Biochemist: The target is a helix-turn-helix domain-containing protein from Arcobacteraceae, and the binder is a nanobody.

The target sequence is: MNVNFECLEKIPEIYNLLLLLQNEVKNKIEKRWLTTEELSVYIGYSKESIKNFIKDDELILNYHYYKKDRKNIFDKNAIDKWIMQDSNKNNTNNNDFIVNKLLNIAA

The starting nanobody is: QVQLVESGGALVQPGGSLRLSCAASGFTSDIYVMKWYRQAPGKEREWVAGIHSTDNSPSYEDSVEGRFTISRDDARNTVYLQMNSLKPEDTAVYYCTKREWPRESGGSETYWGQGTQVTVSS

Co-folded model of the target and the binder:
């Protein structure tokens, strides 16, 4: 019975890759707090768009994000919920605009 | 269901003062943003002032900053807009809005009041 020892020679390399993968998975699972740049990469919006979301009260201080050392630090869990809410309902500011238009027409 | 009722609109002379109230009833959340908007006849609605429940941070449109003050009374579920040094251009219907984030849902709900008329004229 011939055993291919070439696969055995790769065990140390596979072990190291598994350790690296395990560490990267742990870091992704445990990374709750995002900077503005990390959030931009995570949700695919520009940093300027994120600034506008804050300005337009889509992302709320002390709920979606917090200020630490003059930096905005975003709660990934709150951001995930915010993203999922938009999939059910388009832009809250548009809804406010549409409702206001309807009130003006009815008046 | 949350309902908002504005009150306090009146006719006043230029330079006068008014305090508007926006009382909320029904089930409410402690995470919210309250805003005042106004709309003059033939004009688009414009934002006037807002306040965040999570940091109690007020904000104002430039033309009213220093004259208007927004405040909260959580015991009465009411937000106020103190308007001082009123000008004829402040004449409008004033609407309050409340956007709430219930802690157990992932979303928000937005509610509007019926509006209260403020008229500033001699």

How does it sit on the target?

Structural biologist: The structures, and every gain, loss or tie I describe, are computed rather than measured. Numbering runs sequentially along each chain, with no antibody scheme.

The nanobody gathers around the target's acidic D57. V33 and K35 of CDR1 lie against it, K35 forming a salt bridge, and H52 of CDR2 hydrogen-bonds to it. In CDR3, R99 bonds to its backbone and pairs with target E58. Nearby, binder I31, T54, D55 and W101 cover the target loop from I60 to H64. Binder E109 pairs with target K89, and framework residues meet target V99, N100 and N104.

Biochemist: What does the mutation S108Y do in CDR3?

Structural biologist: Predicted binding is stronger, so this variant becomes the baseline. Serine only grazes target Q85 and K89, whereas tyrosine lies against E58 and hydrogen-bonds to it, probably thanks to its longer reach. The nanobody also shifts, bringing R99 to the backbone of target D56 and W101 against D57.

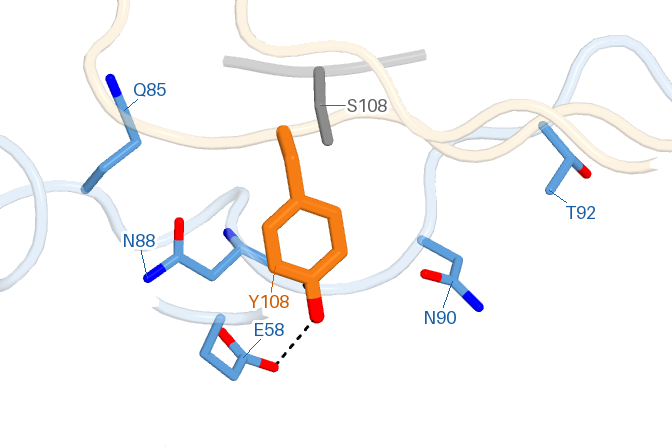
S108Y is shown with the old side chain in gray, the new one in orange, and target residues including E58, Q85 and N90 in blue. These views use one predicted model apiece and draw its polar contacts as dashes; some don't hold up in repeat predictions, and the text doesn't count them.

Biochemist: And W101Y, in the same loop?

Structural biologist: Predicted affinity rises, and the mutation joins S108Y in the baseline. Tryptophan rests against target D57, I60, Y63 and H64. Tyrosine covers less, keeping I60, but hydrogen-bonds to the D57 backbone. A ring with a polar tip may suit this partly oily, partly polar spot.

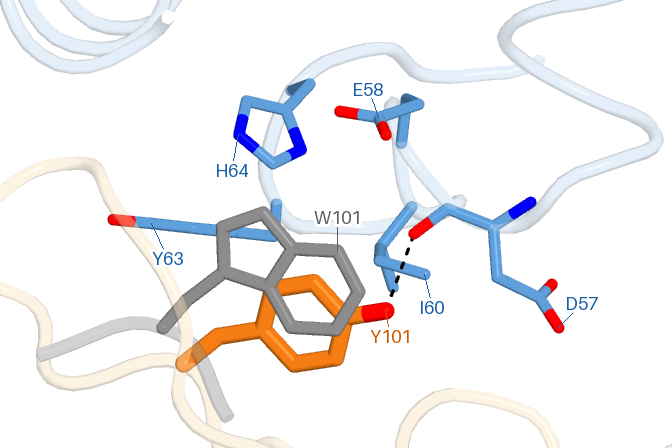
W101Y is shown with target D57, E58, I60, Y63 and H64.

Biochemist: What about Y101V?

Structural biologist: It ranks far lower, so tyrosine stays. No reliable pose emerges, which leaves the new contacts unknown. Valine has no hydroxyl for the backbone of target D57 and may be too short to reach I60.

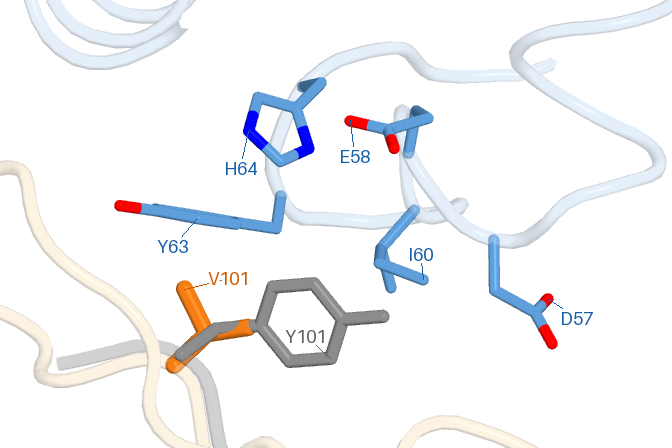
Y101V is laid onto the earlier pose beside target D57, I60 and Y63.

Biochemist: How does G107T fare, further along CDR3?

Structural biologist: Predicted binding is weaker, and glycine is kept. Threonine settles against target Q85, which glycine only brushes, and the backbone of binder R103 gains a bond to Y63 as the pose moves. Those added contacts don't explain the loss. Perhaps the loop needs glycine's flexibility.

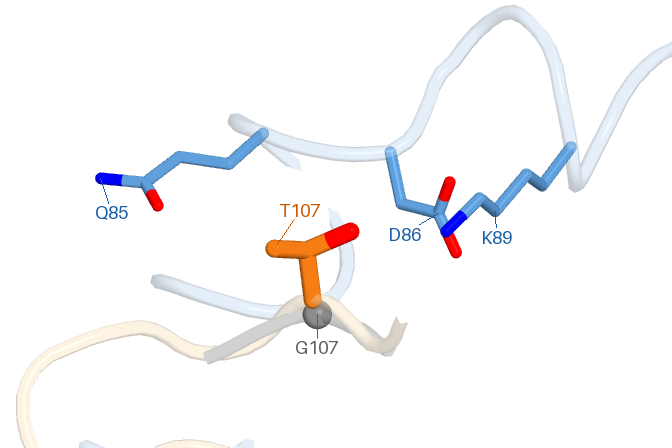
G107T is shown with target Q85, D86 and K89.

Biochemist: What happens with Y108N?

Structural biologist: By the model, it is much less likely to bind. Asparagine gives up tyrosine's hold on target E58 and finds no steady partner. Binder R99 exchanges its bonds to the D56 and D57 backbone for a salt bridge with E58. Extra packing of binder K35 and H52 against D57 apparently cannot compensate.

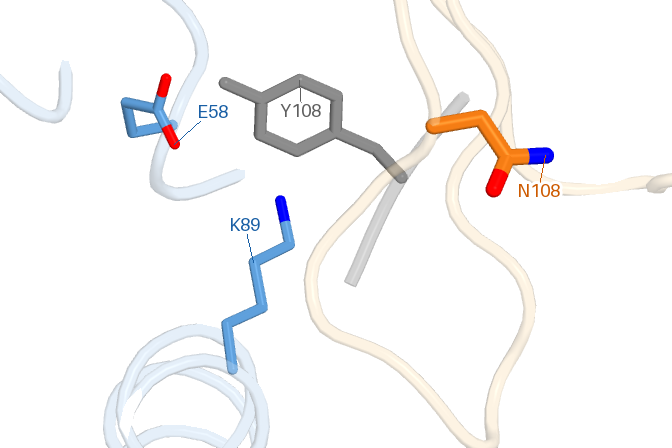
Y108N is shown with target E58 and K89.

Biochemist: And Y108A?

Structural biologist: It ranks lower than the baseline. Alanine has neither ring nor hydroxyl to offer target E58 and makes no lasting contact. In the altered pose, binder R99 again pairs with E58 and loses the D56 backbone, suggesting that Y108 also helps position R99.

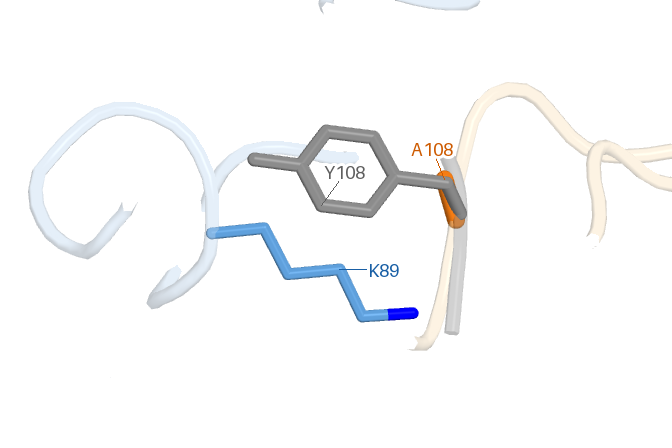
Y108A is shown with target K89.

Biochemist: What does R103W do in CDR3?

Structural biologist: Predicted affinity falls sharply, so arginine remains. It only skims target Y63 and K81, but tryptophan finds no stable contact at all. The pose changes, and binder Y108 lies against W82 and Q85 instead of E58. The damage may therefore be indirect, through a rearranged loop.

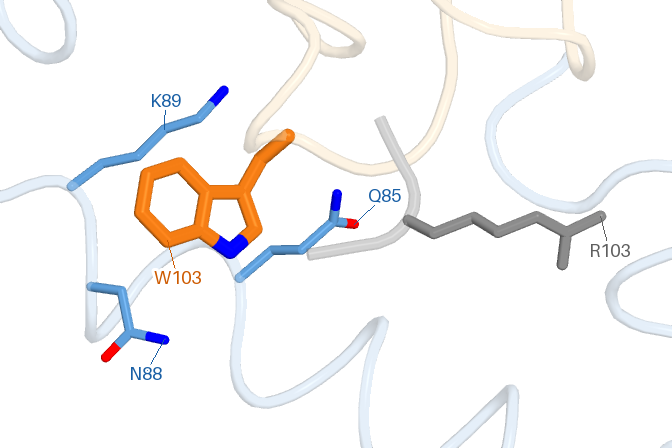
R103W is shown with target Q85, N88 and K89.

Biochemist: And nearby S105N?

Structural biologist: Predicted binding is about the same, and the baseline keeps serine. Serine lightly touches target K81 and Q85, and asparagine does likewise with Y63 and Q85. Neither small polar residue seems to contribute much.

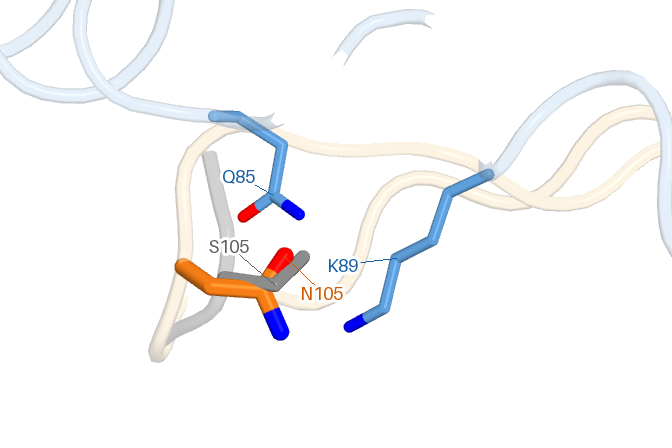
S105N is shown with target Q85 and K89.

Biochemist: Over in CDR2, what about T54I?

Structural biologist: That variant ranks far lower. Threonine sits against target I60, hydrogen-bonds to the L61 backbone, and bonds through its own backbone to N62. Isoleucine merely leans on N62, and neighbouring binder D55 loses L61. CDR3 gains contacts with Y63 and H64 in the shifted pose, but threonine's hydroxyl and compact fit appear to matter more.

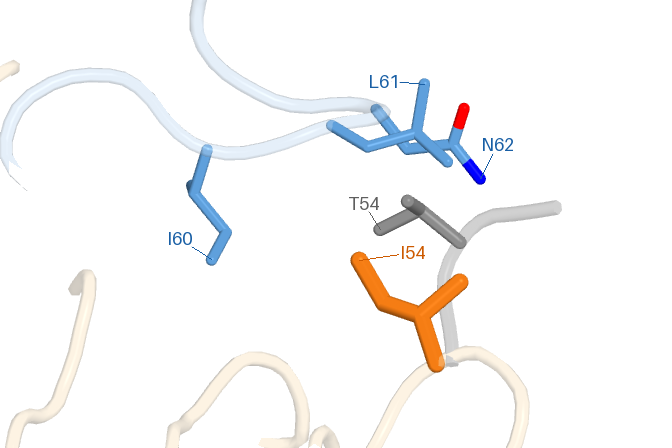
T54I is shown with target I60, L61 and N62.

Biochemist: Back in CDR3, how does Y101M compare?

Structural biologist: The model makes it far less likely to bind and cannot place it with confidence. Methionine is long and hydrophobic but cannot reproduce tyrosine's bond to the target D57 backbone. Since tryptophan also gives a defined pose and valine doesn't, I infer that this position needs an aromatic ring.

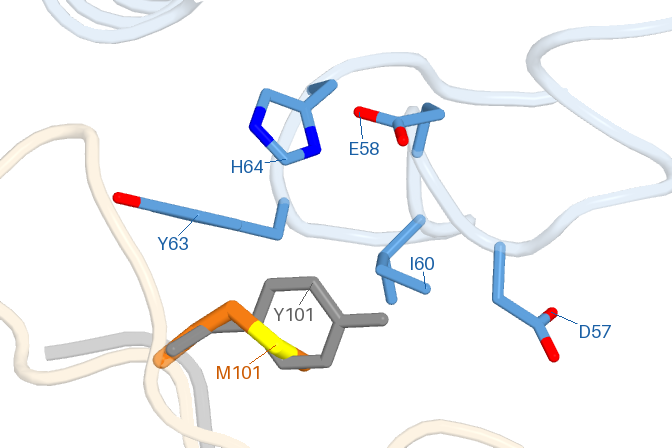
Y101M is laid onto the earlier pose beside target D57, I60 and Y63.

Biochemist: What comes of G106Y, in that loop too?

Structural biologist: Predicted affinity falls, so the mutation is dropped. Glycine has only glancing contact with target Y63, K81, W82 and Q85. Tyrosine presses against Y63, H64, A78 and K81, and the binder backbone gains bonds to H64 and Y63. The contacts don't account for the result, though replacing glycine could strain the loop.

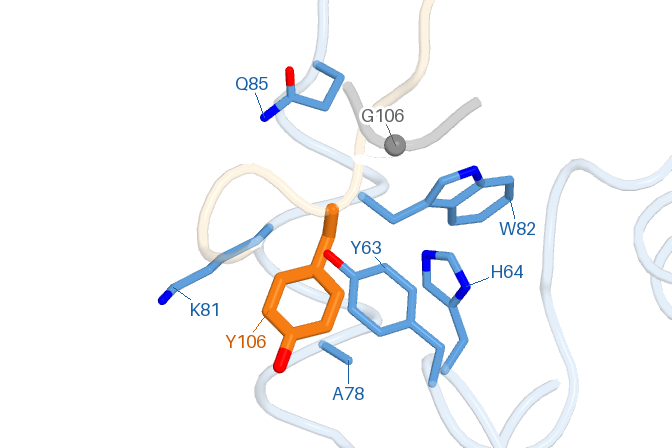
G106Y is shown with target Y63, H64, A78 and K81.

Biochemist: What about H52Y in CDR2?

Structural biologist: It ranks about level with the baseline, which keeps histidine. Tyrosine preserves the hydrogen bond to target D57 and adds packing against D57 and I60, while binder D55 loses L61. Gain and loss may cancel.

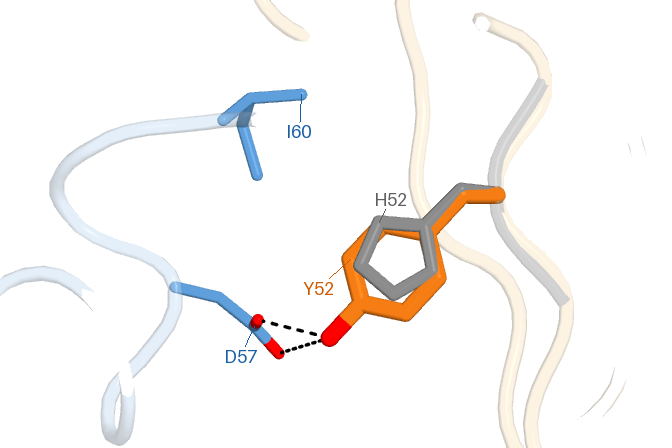
H52Y is shown with target D57 and I60.

Biochemist: And Y108D in CDR3?

Structural biologist: Predicted binding is much weaker. Aspartate abandons target E58, plausibly repelled by its charge, and forms a salt bridge with K89. The nanobody moves, and binder R99 trades the D56 and D57 backbone for E58. New packing by binder R45 and H52 doesn't rescue it.

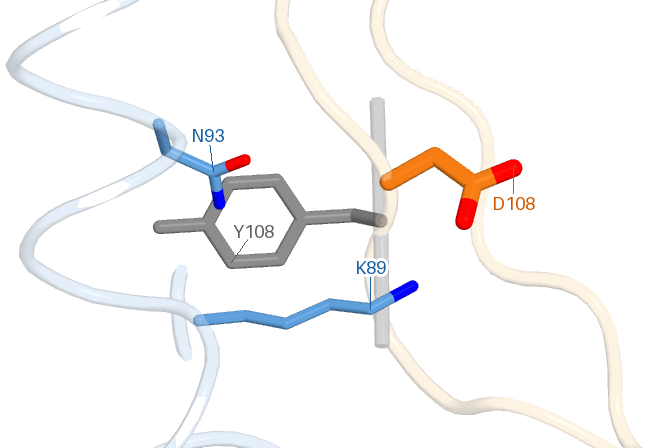
Y108D is shown with target K89 and N93.

Biochemist: How does R99K do, near the start of CDR3?

Structural biologist: It is less likely to bind, by the model. Arginine hydrogen-bonds to the backbone of target D56 and D57, while lysine scarcely reaches them. The pose shifts, with new CDR3 backbone bonds to target Y63 and H64. Positive charge alone seems insufficient without arginine's broad, hydrogen-donating tip.

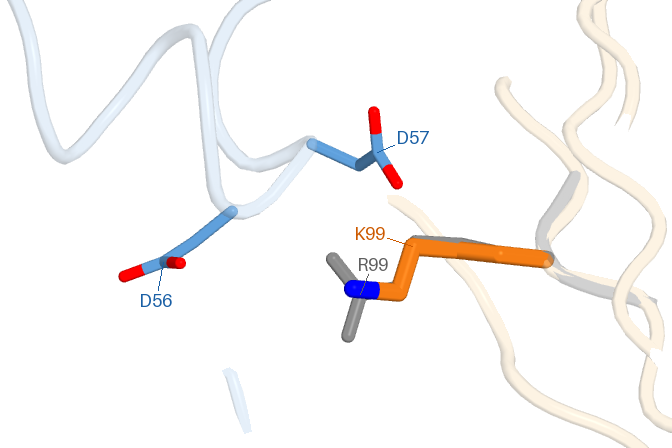
R99K is shown with target D56 and D57.

Biochemist: What does H52R do in CDR2?

Structural biologist: It ranks lower. Although arginine could in principle pair with target D57, it lies against I60, and histidine's bond to D57 is gone. Binder T54 loses I60, even as V33 gains it. Arginine may simply be too long for this spot.

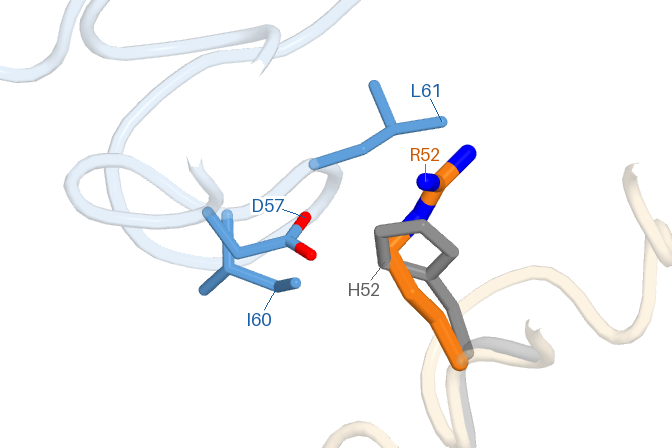
H52R is shown with target D57, I60 and L61.

Biochemist: And R99N in CDR3?

Structural biologist: Predicted affinity falls, so R99 stays. Asparagine hardly meets target D57, the bonds to the D56 and D57 backbone disappear, and the pose moves. Its amide can donate hydrogen bonds but probably cannot span the gap.

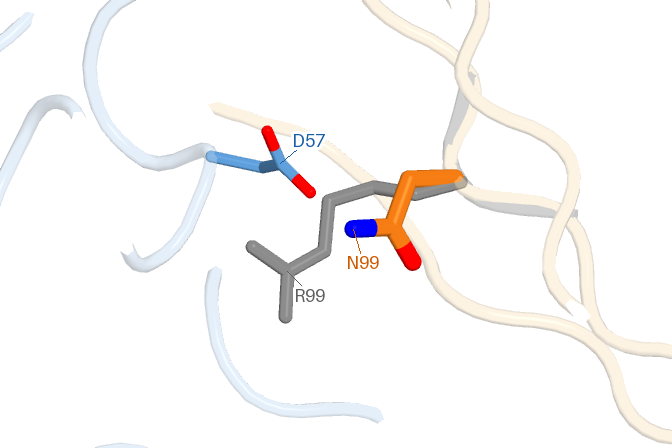
R99N is shown with target D57.

Biochemist: In CDR1, what about V33H?

Structural biologist: It ranks far below the baseline. Valine fits against target D57, and the larger, more polar histidine might crowd that site. This is conjecture, because the variant has no trustworthy pose.

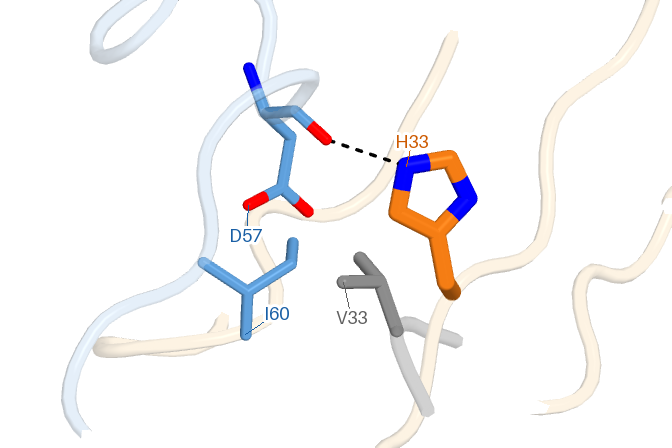
V33H is shown with target D57 and I60.

Biochemist: How does H52E fare in CDR2?

Structural biologist: Predicted binding is far weaker, and histidine stays. A hydrogen bond to target D57 gives way to a negative charge close beside it, so repulsion is the likely cause. The nanobody shifts, and its T54 loses target I60.

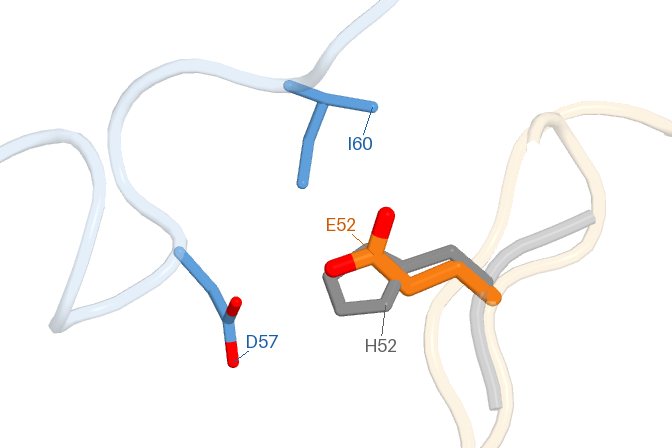
H52E is shown with target D57 and I60.

Biochemist: And P102Y in CDR3?

Structural biologist: It ranks higher and becomes the baseline. Tyrosine, like proline, only brushes target Y63, so its own contacts don't explain the gain. However, binder R103 now rests against Y63 and bonds through its backbone to K81. Removing proline's rigid ring may let the loop settle.

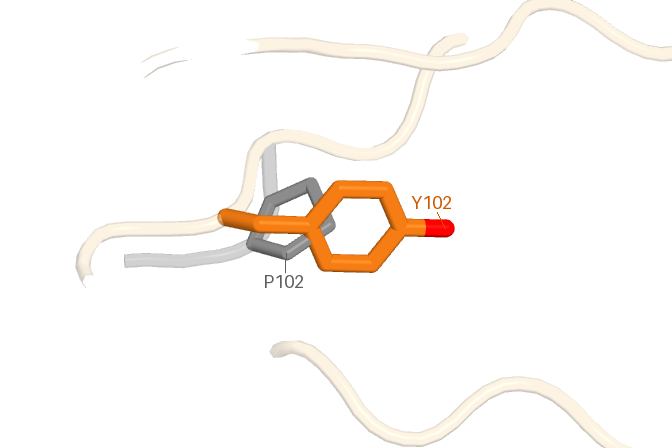
P102Y is shown with no target residue close enough to be drawn.

Biochemist: Which design comes out best overall?

Structural biologist: The one carrying S108Y, W101Y and P102Y. It ranks far higher than the start, and its predicted interface is moderately confident.

Its sequence is: QVQLVESGGALVQPGGSLRLSCAASGFTSDIYVMKWYRQAPGKEREWVAGIHSTDNSPSYEDSVEGRFTISRDDARNTVYLQMNSLKPEDTAVYYCTKREYYRESGGYETYWGQGTQVTVSS

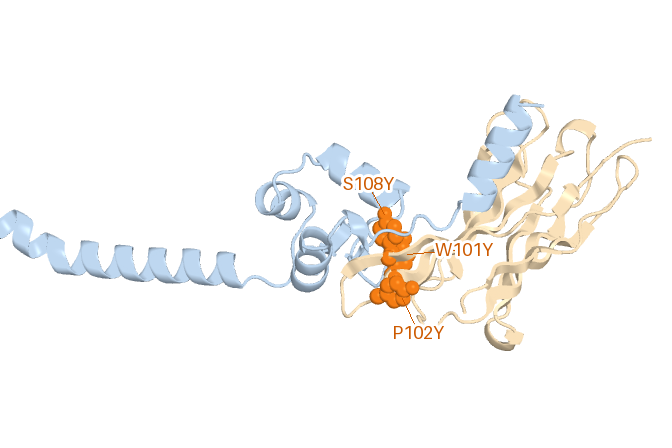
The whole complex is shown with the target in pale blue, the binder in pale orange, and the side chains of S108Y, W101Y and P102Y as orange spheres.

Biochemist: So what does this target want from a binder?

Structural biologist: The predictions favor hydrogen bonds and close packing along the target's D56 to Y63 stretch, including its backbone. On the binder, that means arginine at 99 for the D56 and D57 backbone, tyrosine at 101 for D57, I60 and Y63, and tyrosine at 108 for E58. They also favor threonine at 54 against I60 to N62 and, around D57, compact valine at 33 and histidine or tyrosine at 52, alongside the K35 salt bridge. Tyrosine at 102 seems to help indirectly, through R103.

They disfavor acidic residues at binder positions 52 and 108, arginine at 52, nonaromatic replacements at 101 and 108, and shorter side chains at 99. Added bulk at 33, 54, 103 or glycines 106 and 107 also lowers predicted affinity, even where it creates new contacts.